Biochemist: A tyrosine sits in a loop between helices of our target, a DUF1878 family protein from Halobacillus, and the starting nanobody rests a tryptophan against it. Numbering is sequential along each chain, not by an antibody scheme.

Target: MEREDSYKDLHFQVHLLLNVKEMKHYPFTQMVIKHGLTEAEYLETIRLFEELEHTYEQDQEDGLIDHSPLLIHFAGMLCYKMPVEATIMAMYEENIHPSLTDRLLKLIRI

Starting nanobody: QVQLQESGGGLVQAGGSLRLSCVASGRIYPPFVMVWFRQAPGKERKFVAAILDGKTSFAESVKGRFTISRDNAKNTVHLQMNSLKPEDTAVYYCHSRHLVPGLAYWGKGTQVTVSS

Predicted structure:
């Protein structure tokens, strides 16, 4: 009753915030909200990118030129609620791990 | 519409091997990733392995013990599991993801139980 009404009000208030023009600079954050990721799903997504960035940096130091395993790992691990290419693009546009996300975008286009 | 069906699960002693299969029915257009996940009782679903166009990726816990292959003629993906450990006990799920359209499909799972 009151708890249900509180959730409806919160949902409305969140959607008002998503429509503020400043949110256009945060496309990944908008995707997390719009796709309804839980905190655990969000943290797992952040951890995934951190792990892949570390792997990417190590691969580059080792002189590896084939980075397709990074895309395969990302696509396999990404929360099922999030579309693969749109998520990478959104993270790139929000400047989250930009070197890694740029590499992943180029791999998708092949 | 795509449907995924896993098979090959069962009970095996530690150190043994199993080969899981996932057959896709329906029309699947590349490029798509075929993925194996597993879920132990009371735990979250976890990545095991993935394959796209012959390229593969593995969770660290299974590298060197598991391999993944794909038979495009039969729309089948195989997970060869060697040197099995009790911690590999889980329901194994086949998952398909299309990169461009973002479509995703899940199988119903197959139980793998590794006894000590």
């Amino acid at each position: 009753m009151e708890r249900e009404d509180s959730y409806k009000d919160l949902h409305f208030q969140v959607h008002l915030l998503l429509n503020v023009k400043e949110m256009k600079h945060y496309p990944f954050t908008q995707m997390v909200i719009k796709h309804g990721l839980t905190e655990a799903e969000y943290l797992e997504t952040i951890r995934l990118f951190e792990e892949l960035e570390h792997t990417y940096e190590q691969d580059q130091e080792d002189g590896l030129i084939d980075h397709s395993p990074l895309l395969i790992h990302f696509a396999g691990m990404l929360c099922y609620k999030m579309p693969v290419e749109a998520t990478i693009m959104a993270m790139y546009e929000e400047n989250i791990h930009p070197s890694l996300t740029d590499r992943l975008l180029k791999l998708i286009r092949i | 519409q795509v449907q995924l069906q896993e098979s090959g699960g069962g009970l095996v002693q530690a150190g043994g091997s199993l080969r899981l299969s996932c057959v896709a029915s329906g029309r699947i257009y590349p490029p798509f990733v075929m993925v194996w996940f597993r879920q132990a009782p009371g735990k979250e679903r976890k990545f095991v392995a993935a394959i796209l166009d012959g390229k593969t990726s593995f969770a660290e816990s299974v590298k060197g013990r598991f391999t993944i292959s794909r038979d495009n003629a039969k729309n089948t993906v195989h997970l060869q599991m060697n040197s099995l450990k009790p911690e590999d006990t889980a329901v194994y799920y086949c998952h398909s993801r299309h990169l461009v359209p973002g479509l995703a499909y899940w199988g119903k799972g197959t139980q793998v139980t590794v006894s000590s």

Structural biologist: The structures and binding outcomes here all come from computational prediction, not measurement. That pair is the binder's framework W106 and target Y80. Framework F47 lies against target G76 and M77. In CDR2, L52 and K55 touch target I72, and K55 forms a salt bridge with target D66. In CDR3, R97 hydrogen-bonds to the backbone of target L78 and M82 and leans on target V84. This design is our reference until a mutant beats it.

Biochemist: What does A50→I + S57→R + R97→S + L99→I do to the nanobody?

Structural biologist: It makes a poorer predicted binder, with no reliable placement on the target. Serine is probably too short to reach the backbone that R97 holds, but the changes come together, so none can be singled out.

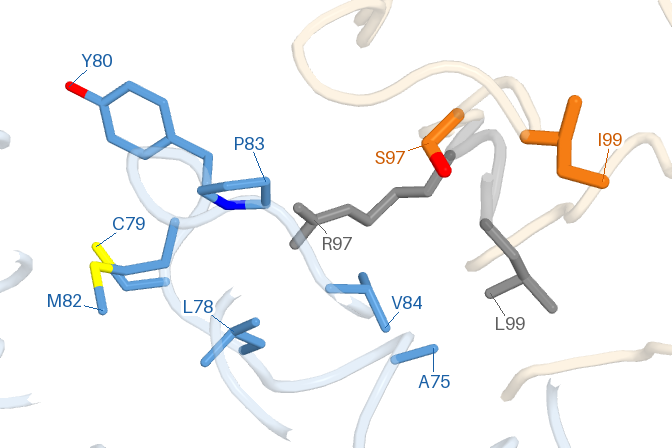
R97→S + L99→I overlaid on the reference pose near target L78, M82 and V84, with old side chains gray, new ones orange and target residues blue. Only one of the repeated predictions is pictured each time, with dashes for its possible hydrogen bonds; only those that persist from model to model count as bonds in the text.

Biochemist: And A50→K + T56→D + R97→Q + G102→D?

Structural biologist: Predicted affinity is lower, and the binding geometry is uncertain. Of the replaced residues, only R97 has steady target contacts. Glutamine can donate hydrogen bonds but lacks arginine's reach and charge, which may contribute.

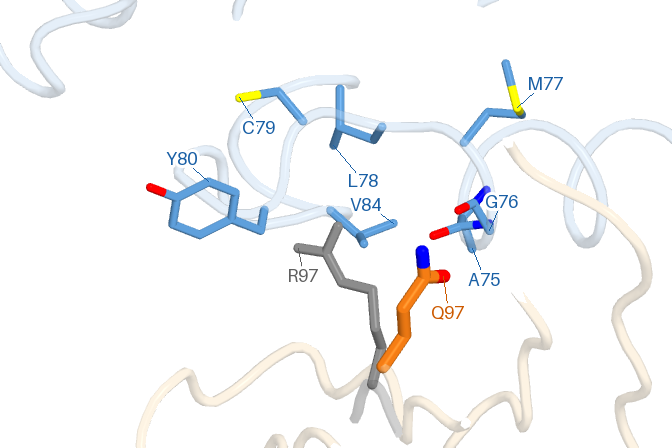
R97→Q overlaid on the reference pose near target A75, L78 and C79.

Biochemist: What about V100→P alone?

Structural biologist: It is expected to hurt. V100 in CDR3 only grazes target E85, yet the mutant has no convincing pose. Proline restricts the backbone and removes its amide hydrogen, so it may distort the loop.

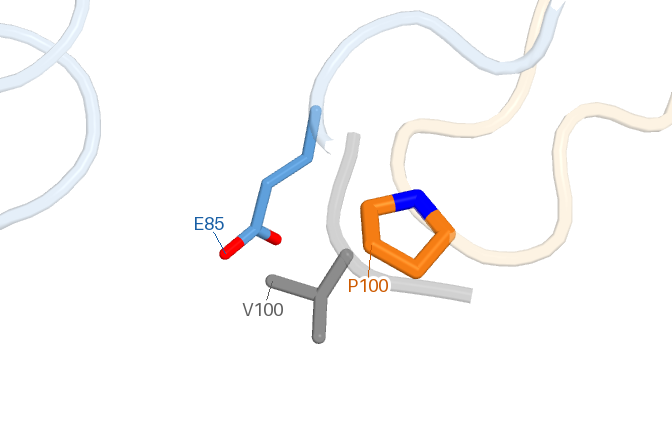
V100→P beside target E85.

Biochemist: How does A50→L + I51→L + R97→Q + V100→A fare?

Structural biologist: It is a predicted loss, without a dependable complex to inspect. The binder's A50 and I51 have no steady target partners and V100 hardly any, so losing the arginine's hydrogen bonds is a plausible, unproven cause.

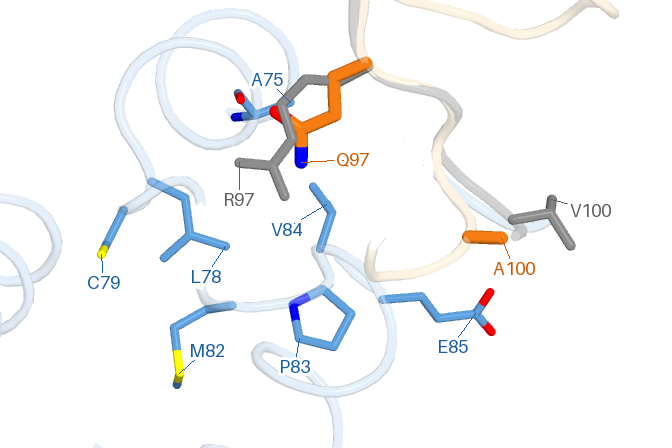
R97→Q + V100→A overlaid on the reference pose near target L78, M82 and E85.

Biochemist: And D53→G + S57→D + R97→Q + G102→L?

Structural biologist: This is a poorer predicted binder whose placement is unresolved. In the reference, D53 and G102 make no lasting contact and S57 just brushes target H73. Suspicion again falls on replacing R97, which could mask whatever the other changes do.

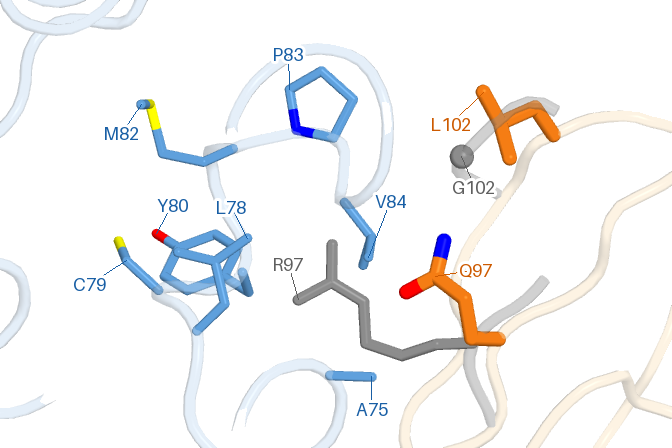
R97→Q + G102→L overlaid on the reference pose near target L78, M82 and P83.

Biochemist: What happens with L52→V?

Structural biologist: Predicted affinity is lower. L52 lies against I72 on a target helix, and valine, one carbon shorter, may not reach it. No trustworthy pose is available to confirm that.

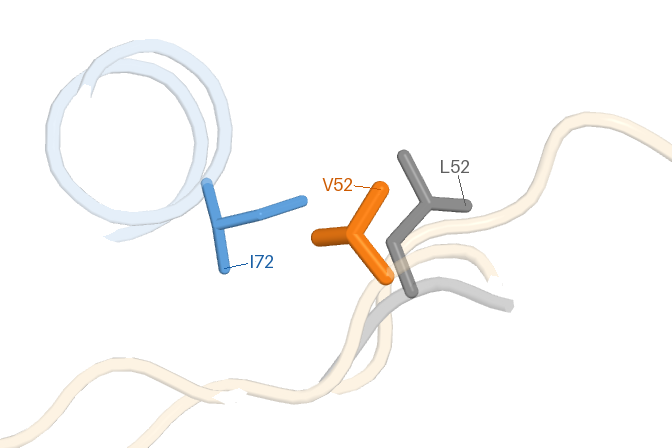
L52→V overlaid on the reference pose beside target I72.

Biochemist: And R97→N by itself?

Structural biologist: That is a predicted loss, with no settled binding mode, and it isolates the arginine. Its long side chain and charged tip seem suited to the backbone carbonyls of target L78 and M82, which asparagine probably cannot bridge.

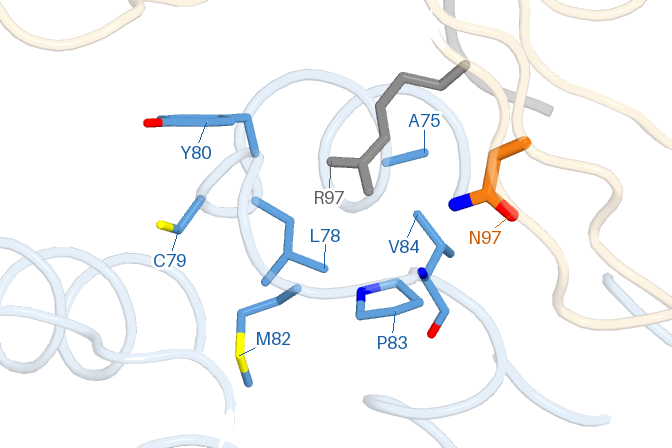
R97→N near target L78, M82 and V84.

Biochemist: What of V33→P + A50→L + L99→A + V100→E?

Structural biologist: Together they are expected to hurt, and the new contacts cannot be assigned. Originally V33 skims target A75, while L99 skims target L71, A75, V84 and E85. Alanine offers less hydrophobic surface, proline may strain CDR1, and glutamate may repel target E85.

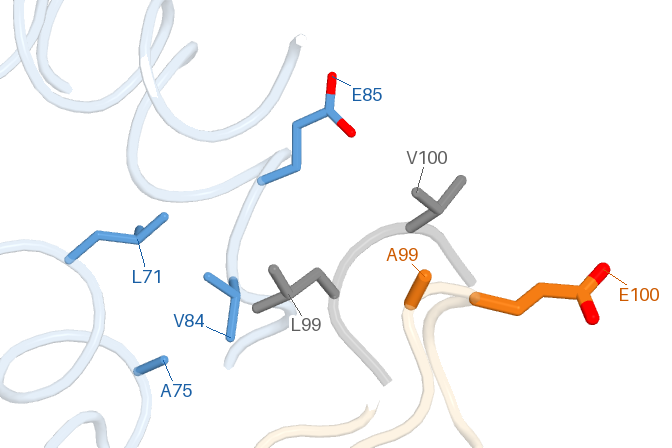
L99→A + V100→E overlaid on the reference pose near target L71, A75, V84 and E85.

Biochemist: And P30→D + V33→I + D53→R + V100→F?

Structural biologist: This is a better predicted binder and becomes the reference. I33 now sits firmly against target A75, R53 hydrogen-bonds to the backbone of target L107, and F100 covers target E85 and I108. The unchanged L99 gains a backbone-to-backbone hydrogen bond with target E85 and contact with target I108. D30, like the proline, has no steady partner. Larger side chains seem to close gaps, though no single change can take the credit.

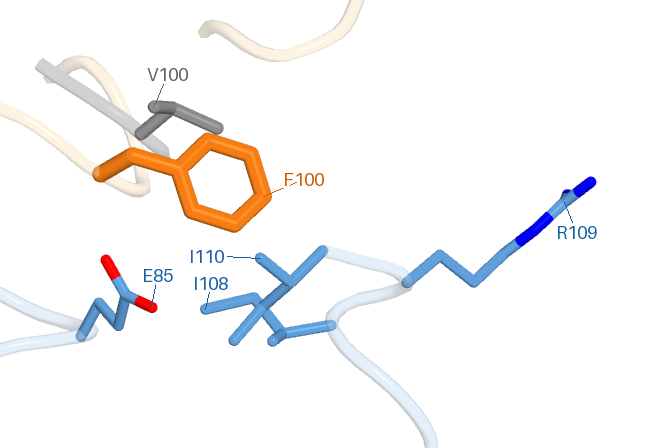
V100→F near target E85 and I108.

Biochemist: From there, what does F100→R do?

Structural biologist: Predicted affinity is about the same, so F100 stays. Arginine keeps the contacts with target E85 and I108 and adds a salt bridge to that glutamate. The cost of taking water away from the charges may offset their attraction.

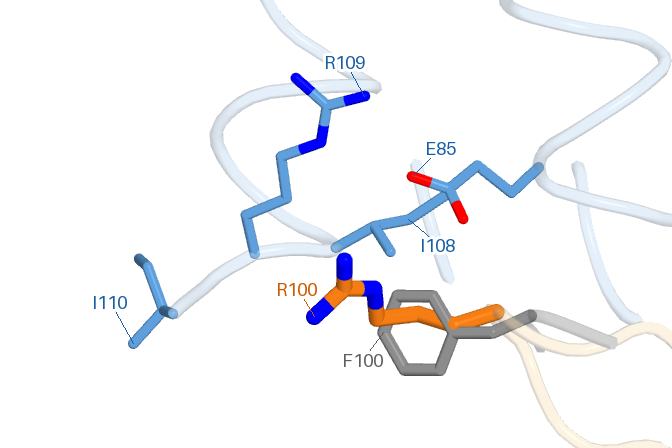
F100→R near target E85 and I108.

Biochemist: How about S57→D alone?

Structural biologist: It gives a predicted gain and is carried forward. Serine only brushes target I72 and H73, whereas aspartate presses against both and hydrogen-bonds to the histidine, which plausibly explains the gain. Elsewhere, F47 trades target G76 for H73, K55 touches target S68 instead of hydrogen-bonding to it, and W106 leaves target Y80.

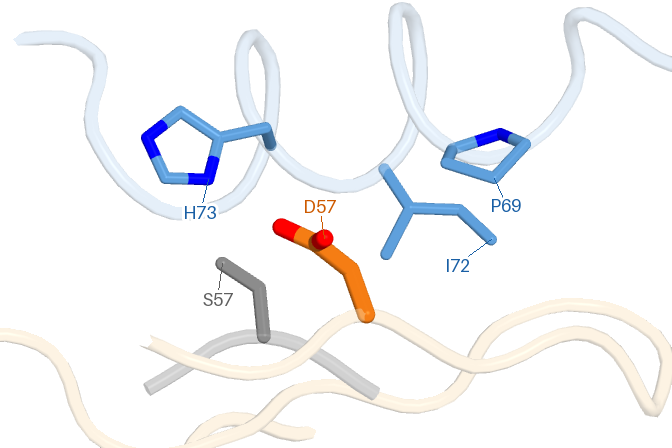
S57→D near target P69, I72 and H73.

Biochemist: And R53→E?

Structural biologist: Predicted affinity is far lower. In this reference R53 only lightly touches target L107, I108 and I110, and glutamate makes no steady contact. That hardly explains so large a drop, although a negative charge may be unwelcome near the carbonyls at the end of the target's helix.

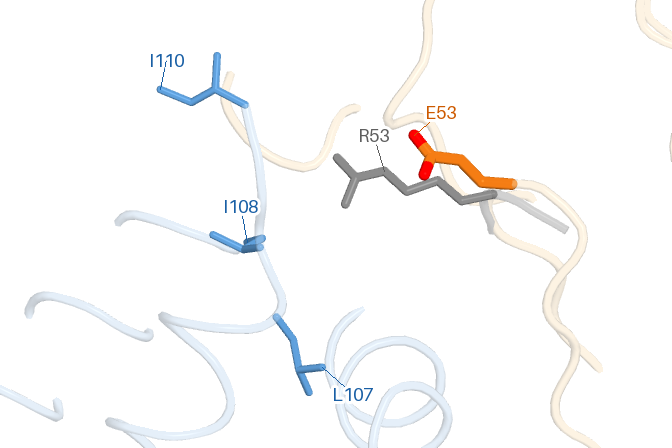
R53→E near target L107, I108 and I110.

Biochemist: What does G102→L do on its own?

Structural biologist: It is expected to help, and joins the reference. Glycine has no stable contact, while leucine lies across target K81, M82 and P83. Burying that stretch of loop apparently outweighs F100 losing touch with target I108.

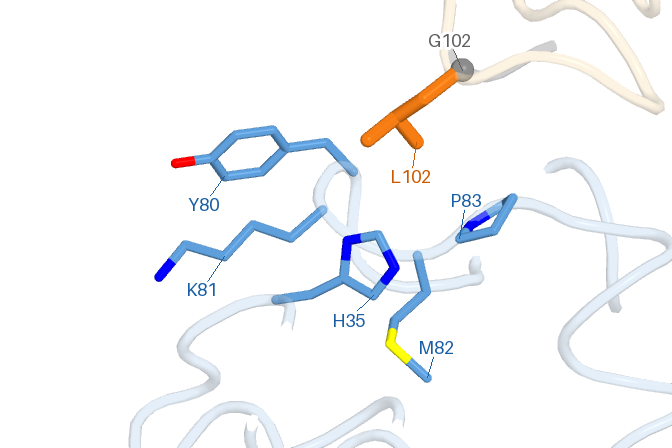
G102→L near target K81, M82 and P83.

Biochemist: And L99→F + F100→Y?

Structural biologist: That is a large predicted loss. F99 touches target L71, A75, V84 and I108, and Y100 touches target E85 and I108, hydrogen-bonding to the latter's backbone. But position 99 loses its backbone bond to target E85, R97 its bond to target C79, and K55 its contact with target S68. The added bulk may push CDR3 out of register.

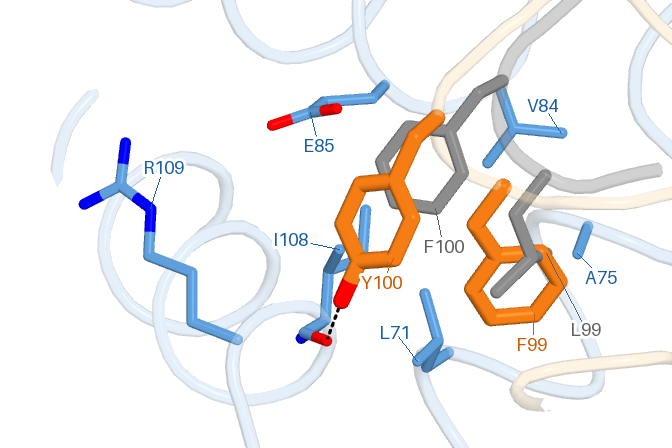
L99→F + F100→Y near target L71, A75, V84, E85 and I108.

Biochemist: What about L99→R?

Structural biologist: It is a far poorer predicted binder and cannot be placed with confidence. Leucine meets target I108 while its backbone pairs with target E85. A long, charged side chain probably fits badly in that largely hydrophobic spot.

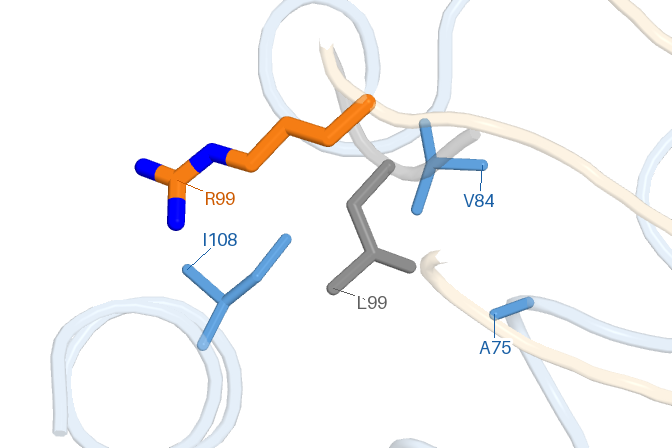
L99→R overlaid on the reference pose near target A75, V84 and I108.

Biochemist: How does Y29→D + T56→A fare?

Structural biologist: Predicted affinity is higher, and both are kept. Their own contacts do not explain it: position 29 has no steady partner either way, and position 56 goes from grazing target P69 and I72 to grazing only the latter. The effect may be indirect, since L52 settles onto target L71 and I72, and R97 gains a hydrogen bond to the backbone of target A75.

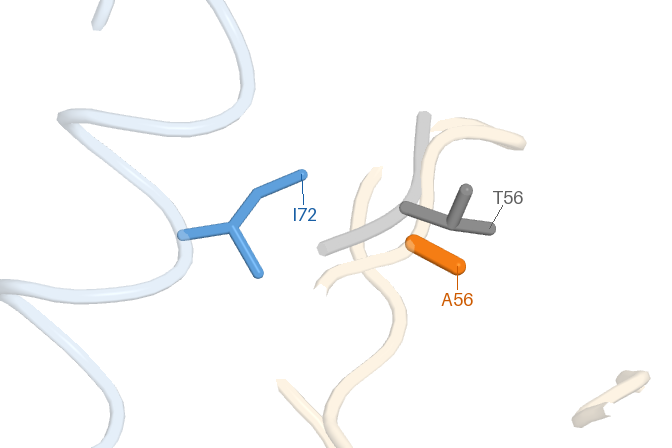
T56→A beside target I72.

Biochemist: And P101→I?

Structural biologist: Predicted binding is essentially unchanged, so proline stays. Neither residue engages the target consistently, and F100 regains contact with target I108 without evident benefit.

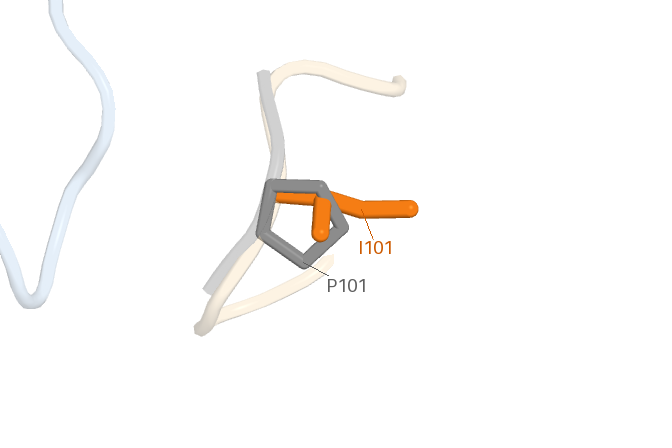
P101→I, with no target residue close enough to draw.

Biochemist: What happens with H98→N?

Structural biologist: It is expected to hurt. Both side chains merely skim target V84, so the contacts offer no explanation. Histidine might help shape CDR3 between R97 and L99.

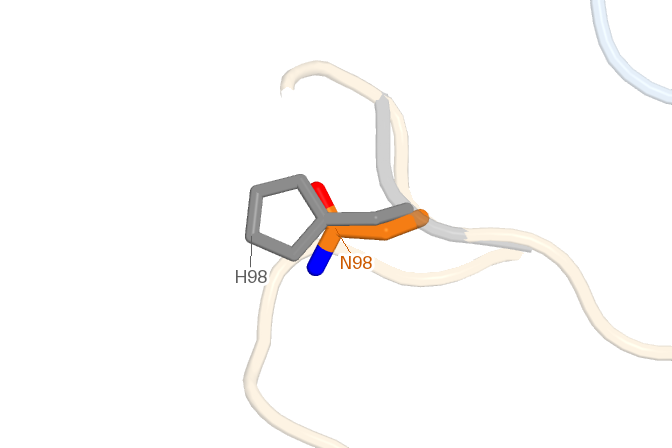
H98→N, with no target residue near enough to show.

Biochemist: And F32→W + G54→D + D57→L + A104→H?

Structural biologist: This is a predicted gain and becomes the reference. Where A104 has no steady contact, H104 rests on target Y80 and hydrogen-bonds to its backbone. L57 gives up aspartate's hydrogen bond but still lies against target I72 and H73, so covering that patch may matter more than charge. Positions 32 and 54 remain without steady partners, F100 picks up target I108, and K55 releases target S68. The individual contributions cannot be separated.

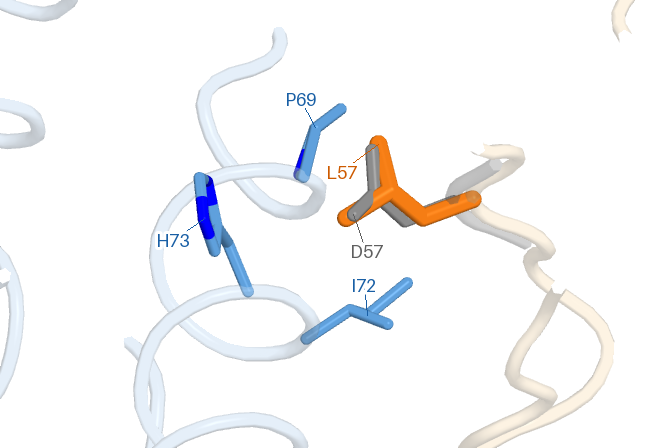
D57→L near target P69, I72 and H73.

Biochemist: Which design comes out best overall?

Structural biologist: That one, a far better predicted binder than the start, with a confidently modelled interface. It carries Y29→D + P30→D + F32→W + V33→I + D53→R + G54→D + T56→A + S57→L + V100→F + G102→L + A104→H.

Final nanobody: QVQLQESGGGLVQAGGSLRLSCVASGRIDDPWIMVWFRQAPGKERKFVAAILRDKALFAESVKGRFTISRDNAKNTVHLQMNSLKPEDTAVYYCHSRHLFPLLHYWGKGTQVTVSS

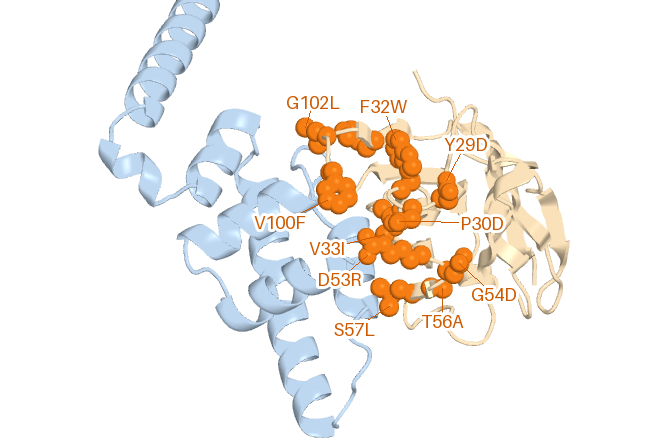
The whole final complex, with the target pale blue, the binder pale orange and side chains that differ from the start as orange spheres.

Biochemist: So what does this target want from a binder?

Structural biologist: The predictions favor hydrogen bonds to its exposed backbone, surrounded by hydrophobic contact. In CDR3, that means arginine at 97 for the backbone of target A75, L78, C79 and M82, and leucine at 99, fitting against target V84 and I108 while pairing backbones with target E85. Position 100 accepts phenylalanine or arginine, leucine at 102 covers target K81 to P83, and histidine at 104 meets target Y80, though it is never tested alone.

Along the target helix from L71 to M77, they favor hydrophobic I33, F47 and L52, with leucine or aspartate at 57. K55 pairs with target D66, and R53 reaches the backbone of target L107 and I108. They disfavor shortening R97 or L52, glutamate at 53, asparagine at 98, arginine at 99, proline at 100, and enlarging 99 and 100 together, where extra contact comes with the loss of existing backbone hydrogen bonds.